The target was a bacterial peptidase A2 domain-containing protein.

Target sequence: MTRLVFSYIEQKHPVFGTVNRPLIKIAFYYERFGKWLSIGKLLVDTGADISVIPLPFGQILITDIELGQPIQLGGVLSSNLMANAFVHRVKARIGDHIFEVPVAVSMSSKIPPIFGRQEALDQFMVSFVHGKELILEI

Starting antibody Fv, numbered sequentially along each chain: VH: QVQLQQPGTELVKPGASVKLSCKASGYTSDSSYMHWVKQRPGQGLEWIGHIRIGNGKTNYNEKFKRMATLTVDKSSSTAYMQLSSLTSEDSAVYYCARDHWSVRSILLYWGQGTSVTVSS VL: EIQMTQTTSSLSASLGDRVTISCRASQDIGNNLNWYQQKPDGTVKLLIYYTSRLLSGVPSRFSGSGSGTDYSLTISNLEQEDIATYFCQQSYSSPWTFGGGTKLEIK

Folding the sequences together gives this model.
């Protein structure tokens, strides 16, 4: 039984001054050197089918990014062409919970890192509590 | 650059077992799989199964499940396939092949194959 | 299990020709289709993955196309070194099945 609690992180906002965001820290396994590398603030996004990693982080984790299945990311980033990305399966860790997850490695450095649904959020009971905390239960 | 080394030939009597080796050199990852593929003379390729290098977890083609056993020795970077109760239908070239650790079942690196001959 | 069919088992062509090798899956495999070359000495190499993506170092005269259940490998401007047997393989679901192969010979 695993229960993980994350306080939302306050960030500046041009309209509201500040907002509280469900940003969590996730470590990804760096296969080449056998160690864990953290992204400190992934947005928990139930509207995203797949988790997303930006290019700079993906270039560290993945030796052959374009070997992955191509996918076109849409929505938040652009109304024109969607960012190209490539799907890779990586090991991830949240707290002490280790799991494999498909991630879209974006070819853009500008895309925010996202923790999406497939083989990620869908393994948990997810609670968004009063705009202040996120609870993941397995 | 991954290179896979296999012995060239094996002679085996009917009913016996053989253990084929595949030694990896170069960059490797515990998360990748070693695959084994059979090719009878003049015939196509048949996937036998694969083994995950890091934890030894196996998955077999049902056709081969009763005769093939996959193992791995991480300390020597060597994967093994044991074939049991051999018959003349098992005379074939057996390849090892390795995928990329984050993209599975695309067989990126191949050994040269071991020719197994089953004869009395 | 997904069956992969290459109906042409042997193909003869002349140097400089355009050759197309077909591969059919027993169900939709979502472009998870790879092509391998086996030289006469038994050496096997990956050429194309995900239907149309060339592996680095593969000559640009090789191309792949298709979708759903129907896929093809095209070799333009055929060269002597292209004498080989070509196999398709689906990477959609286990067991990872191969087509029967198409042996290419040059007249």
């Amino acid at each position: 039984m695993t229960r993980l609690v994350f306080s939302y992180i306050e960030q500046k906002h041009p309209v509201f001054g500040t907002v509280n965001r469900p940003l969590i820290k996730i470590a990804f396994y760096y296969e080449r050197f056998g160690k864990w590398l953290s992204i400190g603030k992934l947005l928990v996004d139930t509207g995203a089918d797949i988790s997303v990693i930006p290019l700079p982080f993906g270039q560290i984790l993945i030796t052959d990014i374009e070997l992955g299945q191509p996918i076109q990311l849409g929505g938040v980033l652009s109304s024109n062409l969607m960012a190209n990305a490539f799907v890779h399966r990586v090991k991830a860790r949240i707290g002490d919970h280790i799991f494999e997850v498909p991630v879209a490695v974006s070819m853009s450095s500008k895309i925010p890192p996202i923790f999406g649904r497939q083989e990620a959020l869908d393994q948990f009971m997810v609670s968004f509590v009063h705009g202040k905390e996120l609870i993941l239960e397995i | 650059q991954v290179q896979l080394q296999q012995p060239g030939t094996e002679l085996v009597k009917p009913g016996a077992s053989v253990k084929l080796s595949c030694k990896a050199s170069g960059y490797t990852s515990d998360s990748s799989y070693m695959h084994w593929v059979k090719q009878r003379p003049g015939q196509g390729l048949e996937w036998i199964g694969h083994i995950r290098i890091g934890n030894g977890k196996t998955n077999y083609n049902e056709k081969f499940k009763r005769m093939a056993t996959l193992t791995v020795d991480k300390s020597s970077s060597t994967a093994y396939m044991q074939l049991s109760s051999l018959t003349s239908e098992d005379s074939a070239v057996y390849y090892c092949a390795r995928d990329h650790w984050s993209v599975r079942s695309i067989l990126l690196y191949w050994g040269q194959g071991t020719s197994v001959t089953v004869s009395s | 299990e997904i069956q992969m069919t290459q109906t042409t088992s042997s193909l003869s062509a002349s140097l400089g020709d355009r050759v197309t090798i077909s591969c059919r899956a027993s169900q939709d495999i979502g472009n998870n289709l790879n092509w391998y070359q086996q030289k006469p000495d038994g050496t096997v190499k990956l050429l194309i993955y995900y239907t149309s993506r060339l592996l680095s170092g593969v000559p640009s005269r090789f191309s792949g196309s298709g979708s759903g259940t129907d896929y093809s490998l095209t070799i333009s401007n055929l060269e002597q070194e292209d004498i080989a047997t070509y196999f398709c393989q689906q990477s959609y679901s286990s067991p990872w099945t191969f087509g029967g192969g198409t042996k290419l010979e040059i007249k």

All structures and effects on binding described here are a prediction model's estimates, presumably reasonable but never measured.

## Variant 1

Heavy S31D (CDR-H1) with heavy I106L (CDR-H3) was predicted to be neutral and was not kept. Heavy D31 formed a salt bridge with target K91, but replaced a hydrogen bond to target E31 with a close approach of two negative charges. Heavy L106 rested against target L67, which isoleucine had only grazed. These gains and costs may have cancelled.

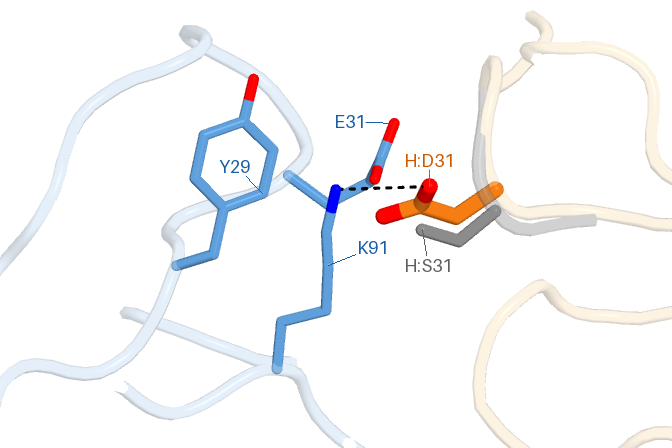
Heavy S31D beside target Y29, E31 and K91, with the old side chain gray, the new one orange and target residues blue. In every panel, a dashed line is a polar contact in that particular model; the text follows the consensus of the predictions, so the two can differ.

## Variant 2

Heavy S102T (CDR-H3) and light R53Y (CDR-L2) were predicted to destabilize the complex severely. Heavy S102 had hydrogen-bonded to target H88, while light R53 had formed a salt bridge with target E66 and lain against P70 and F86. The variant could not be placed reliably, leaving its contacts unknown, although tyrosine cannot supply that salt bridge.

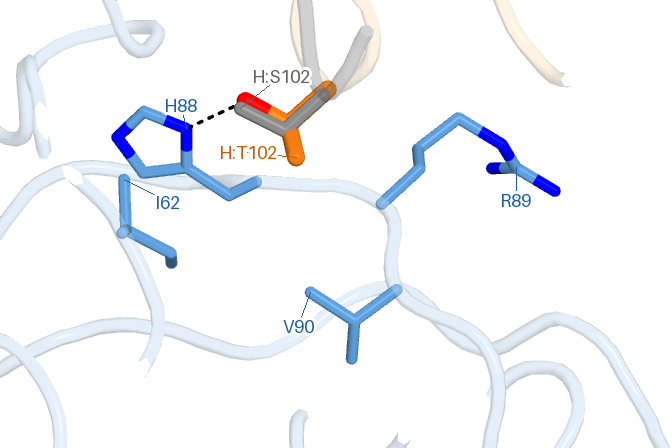
Heavy S102T with target I62, H88, R89 and V90.

## Variant 3

Pairing heavy S31D with light R53Y was predicted to be highly deleterious. No dependable binding mode emerged. Because heavy S31D had been tolerated in variant 1, the likelier cause was removal of the arginine opposite target E66.

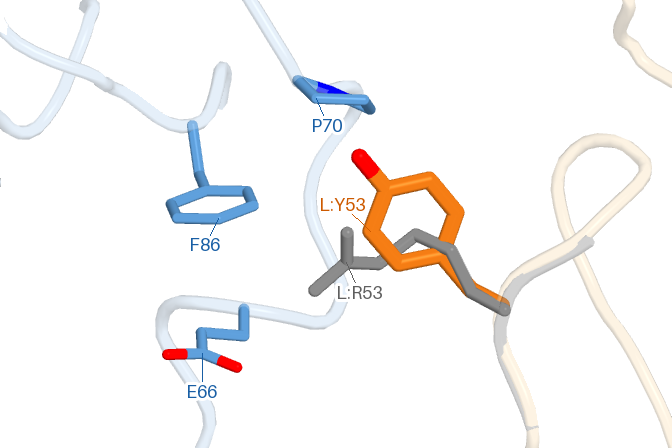
Light R53Y, overlaid on the earlier pose, with target E66, P70 and F86.

## Variant 4

Heavy V103T and R104K (CDR-H3), with light N32R (CDR-L1) and Y50R (CDR-L2), were predicted to be very damaging. Previously, heavy V103 had touched target L67 and H88, heavy R104 had paired with target E100, and light Y50 had covered target Q69 and P70, with light N32 nearby. Without a trustworthy new structure, no single edit could be blamed.

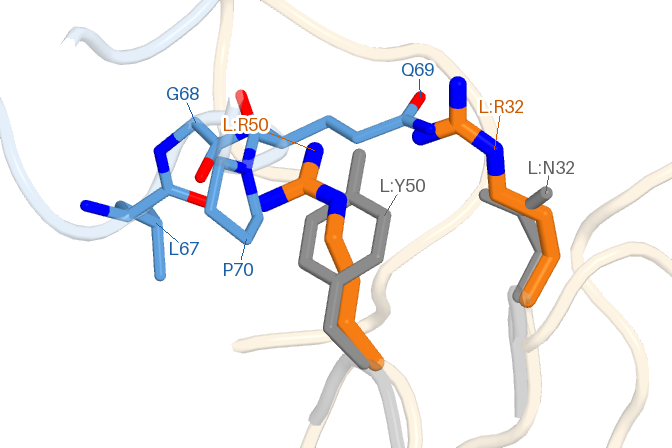
Light Y50R and N32R, overlaid on the earlier pose, with target L67 to P70.

## Variant 5

A large destabilization was predicted for heavy S29R (CDR-H1) with heavy S102G. The serines had hydrogen-bonded to target E31 and H88, respectively. The new arrangement was uncertain, but glycine may have loosened the stretch of CDR-H3 that paired with the backbone of target R89.

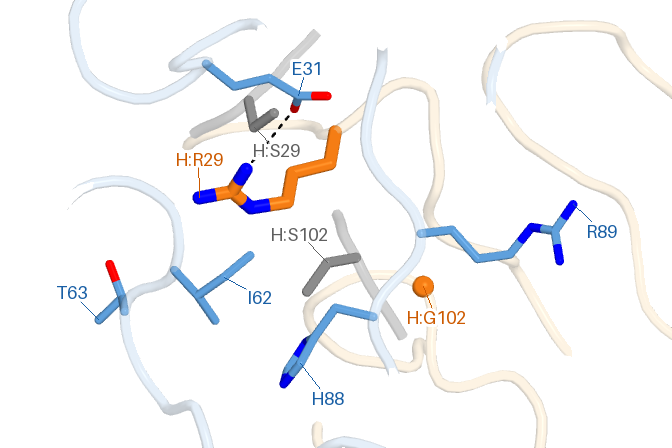
Heavy S29R and S102G with target E31, H88 and R89.

## Variant 6

Heavy Y27S (CDR-H1) and V103T, with light Y49R (framework) and S52N (CDR-L2), were predicted to stabilize the complex, and all four entered the working design. Light R49 hydrogen-bonded to the backbone of both target E66 and L67, whereas tyrosine had bonded only to E66. Arginine's several donor groups suit exposed carbonyls. Heavy T103 kept contact with target L67 but lost H88, and neither heavy S27 nor light N52 steadily touched the target.

Elsewhere, heavy L108 reached target L67 and light N32 bonded to target Q69, while heavy H100 lost its bond to target T63 and heavy W101 its contact with target L61. The gain could not be assigned to one edit.

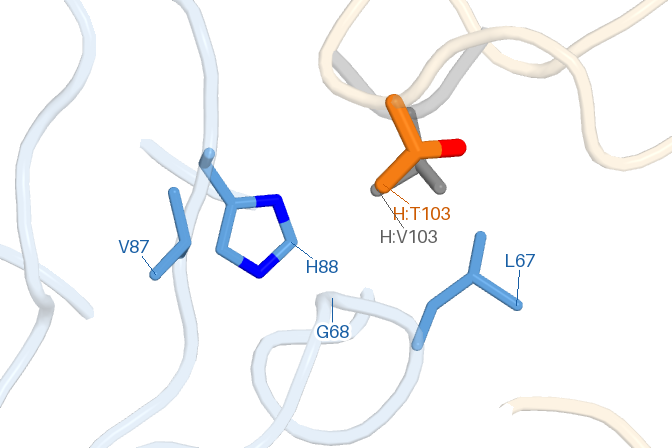
Heavy V103T with target L67, G68, V87 and H88.

## Variant 7

Heavy I106L and light L55M (CDR-L2) were predicted to be beneficial and were carried forward. Both new side chains settled against target L67, which their predecessors had touched faintly at most. Leucine's different branching and methionine's longer reach plausibly buried this hydrophobic residue more fully, although their contributions were not separated.

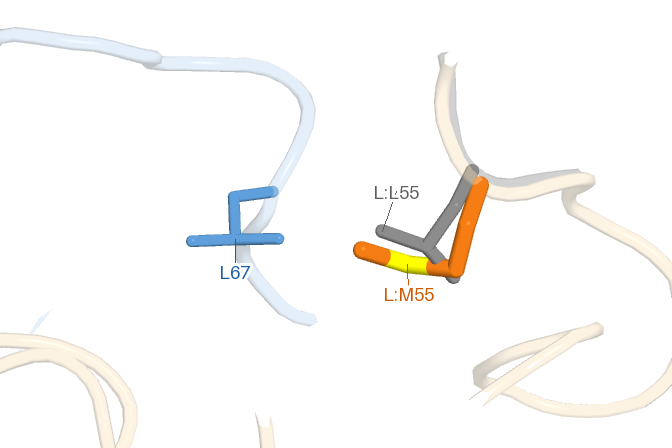
Light L55M beside target L67.

## Variant 8

Heavy T103V and R104Y with light R49Y were predicted to be strongly deleterious. No reliable complex was obtained. Two edits restored starting residues that had supported a defined interface, which cast suspicion on heavy R104Y and the loss of its salt bridge to target E100. Giving up the extra backbone bond of light R49 may also have mattered.

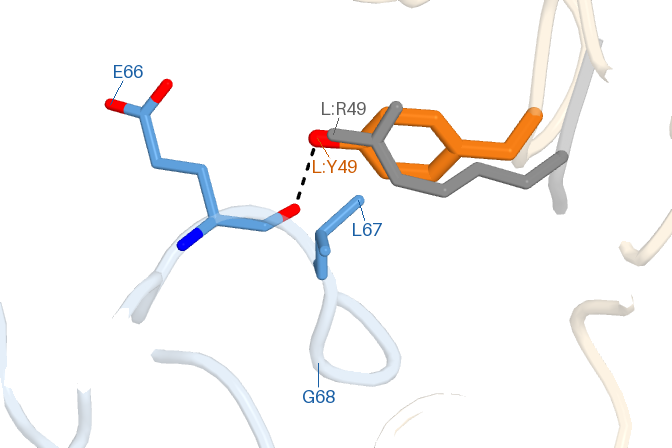
Light R49Y with target E66, L67 and G68.

## Variant 9

Heavy D30T (CDR-H1) and light S94G (CDR-L3) were predicted to be tolerated, but brought no gain and were dropped. Neither position engaged the target consistently, before or after.

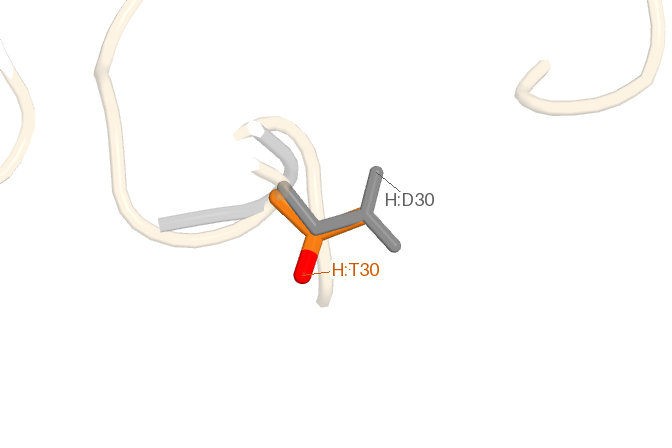
Heavy D30T, with no target residue near enough to draw.

## Variant 10

Heavy R52K (CDR-H2) and T103V, with light R49Y and R53F, were predicted to destabilize the complex greatly. Heavy K52 preserved the salt bridge to target E100, and heavy V103 still met target L67. Light F53 stayed against target P70 and F86 but lost the salt bridge to E66, while light Y49 lost the bond to the target L67 backbone. Since packing largely survived, these polar losses offered the likeliest explanation.

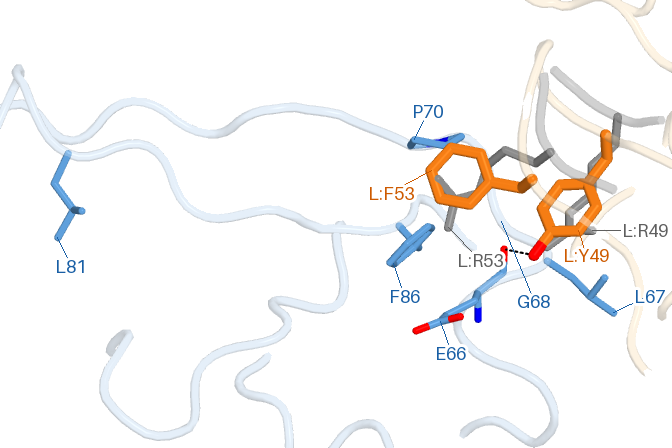
Light R53F and R49Y with target E66, L67, P70 and F86.

## Variant 11

The prediction for heavy S29Y with heavy S102T was neutral, leaving the working design unchanged. Heavy Y29 exchanged a hydrogen bond to target E31 for packing against E31 and R32. Heavy T102 kept serine's bonds to target H88 and R89 and also touched I62, further implicating light R53Y in variant 2. New bonds involving backbone atoms formed with target E31 and T63, perhaps offset by lost contacts with L67.

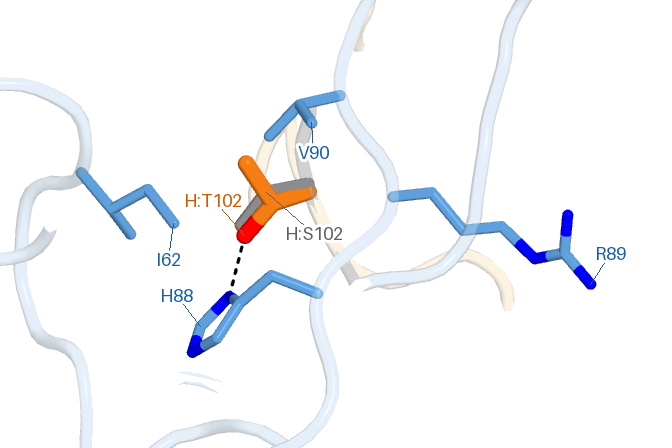
Heavy S102T among target I62, H88, R89 and V90.

## Variant 12

Heavy S105H (CDR-H3), light T51I (CDR-L2) and light P95S (CDR-L3) were predicted to be advantageous and joined the working design. None of these positions held a steady target contact before or after. However, light N31 gained hydrogen bonds to target Q69 and the P70 backbone, while light R49 lost its bond to the target L67 backbone. The loops may have shifted, but the contacts did not reveal which edit was responsible.

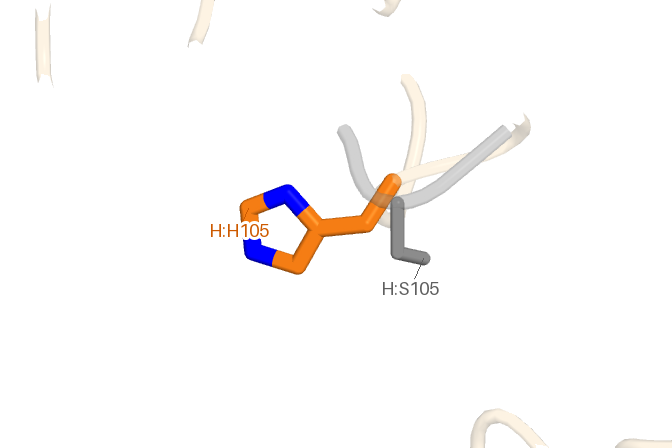
Heavy S105H, with no target residue within drawing range.

## Variant 13

Heavy S29N and S31N were predicted to be neutral and were not adopted. Heavy N31 reproduced serine's hydrogen bond to target E31, and heavy N29 added one where contact had become slight. Such bonds compete with water, which may explain the lack of benefit.

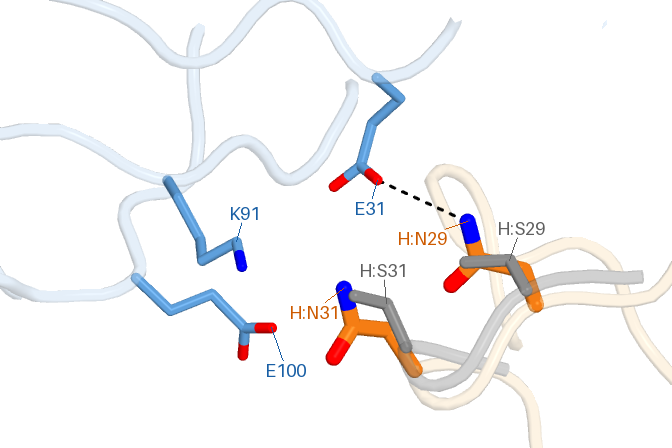
Heavy S29N and S31N with target E31, K91 and E100.

## Variant 14

Heavy R104Q with light Y50K and R53K was predicted to be severely damaging. Its placement on the target was uncertain. Heavy R104 by then lay near target R89 without its earlier salt bridge, so the light edits seemed more suspect. Lysine would lack the ring that light Y50 laid across target G68 to P70, and might not reproduce the geometry of light R53 despite sharing its charge.

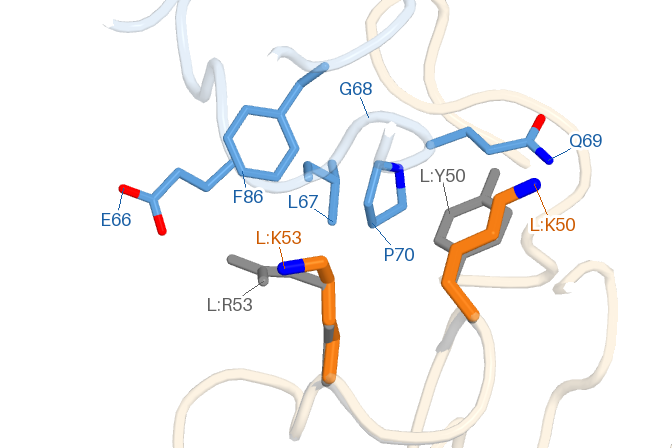
Light Y50K and R53K, overlaid on the earlier pose, with target E66 to P70 and F86.

## Variant 15

Together, heavy S31Y and R52S were predicted to be deleterious. Heavy Y31 leaned on target K91 instead of bonding to E31, and heavy S52, short and uncharged, lost the salt bridge to target E100. Heavy L108 also left target L67. The new packing apparently did not repay these losses.

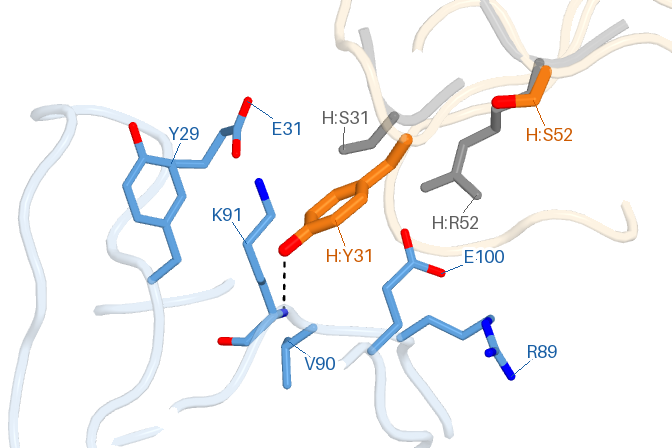
Heavy S31Y and R52S with target E31, K91 and E100.

## Variant 16

Heavy R52Y with light R49Y and R53G was predicted to destabilize the complex sharply. The arginines had engaged target E100, the E66 backbone and the E66 side chain, respectively. No credible arrangement was found, but removing positive charge opposite these acidic residues was a plausible cause.

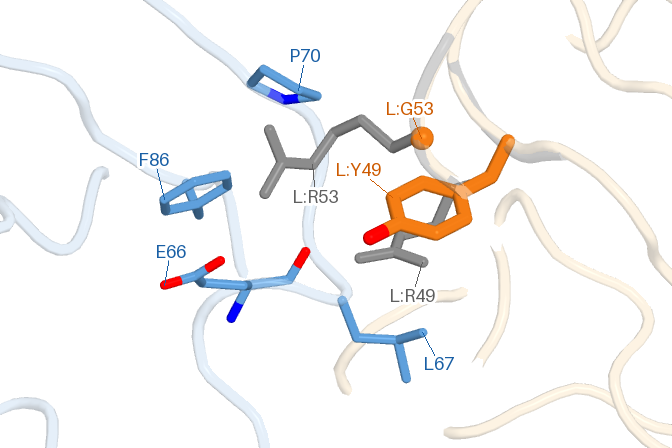
Light R53G and R49Y, overlaid on the earlier pose, with target E66, L67, P70 and F86.

## Variant 17

A strongly deleterious effect was predicted for heavy L106T with light R49K. Both replaced residues had rested on target L67, and light R49 had also bonded to the target E66 backbone. The new contacts were unresolved, but threonine offers less hydrophobic surface and lysine fewer hydrogen-bonding options, so either could have contributed.

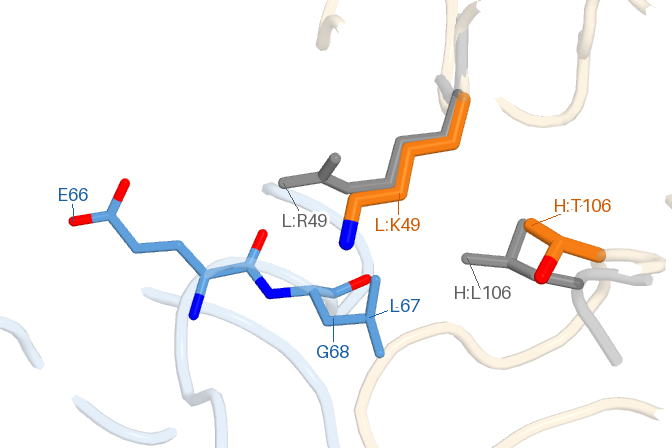
Light R49K and heavy L106T, overlaid on the earlier pose, with target E66, L67 and G68.

## The final design and the target's preferences

Variant 12 was the best design overall, predicted to form a far more stable complex than the starting antibody. It carried heavy Y27S, V103T, S105H and I106L, and light Y49R, T51I, S52N, L55M and P95S.

Final sequence: VH: QVQLQQPGTELVKPGASVKLSCKASGSTSDSSYMHWVKQRPGQGLEWIGHIRIGNGKTNYNEKFKRMATLTVDKSSSTAYMQLSSLTSEDSAVYYCARDHWSTRHLLLYWGQGTSVTVSS VL: EIQMTQTTSSLSASLGDRVTISCRASQDIGNNLNWYQQKPDGTVKLLIRYINRLMSGVPSRFSGSGSGTDYSLTISNLEQEDIATYFCQQSYSSSWTFGGGTKLEIK

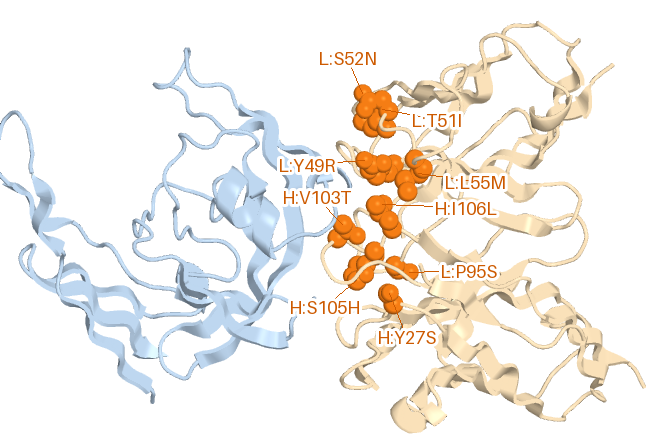
The final complex, with the target pale blue, the binder pale orange and side chains that differ from the start as orange spheres.

The predictions favored enclosing target L67 with hydrophobic side chains at heavy L106, heavy L108 and light M55, supported by heavy H100 and T103. Around this patch they favored arginine at light 49 and 53 for target E66, tyrosine at light 50 over target G68 to P70, and hydrogen-bonding side chains at light 31 and 32 for target Q69. The preferred heavy chain also kept W101 against target E31 and I62, a small hydroxyl residue at 102 for target H88, a positive charge at 52 for target E100, and a small polar residue at 31 for target E31.

The predictions argued most consistently against replacing light R53. Replacing light R49, light Y50 or heavy R104, even with lysine, also accompanied large predicted losses, as did glycine at heavy 102 and threonine at heavy 106. Because every variant combined edits, these preferences for individual positions remain inferences.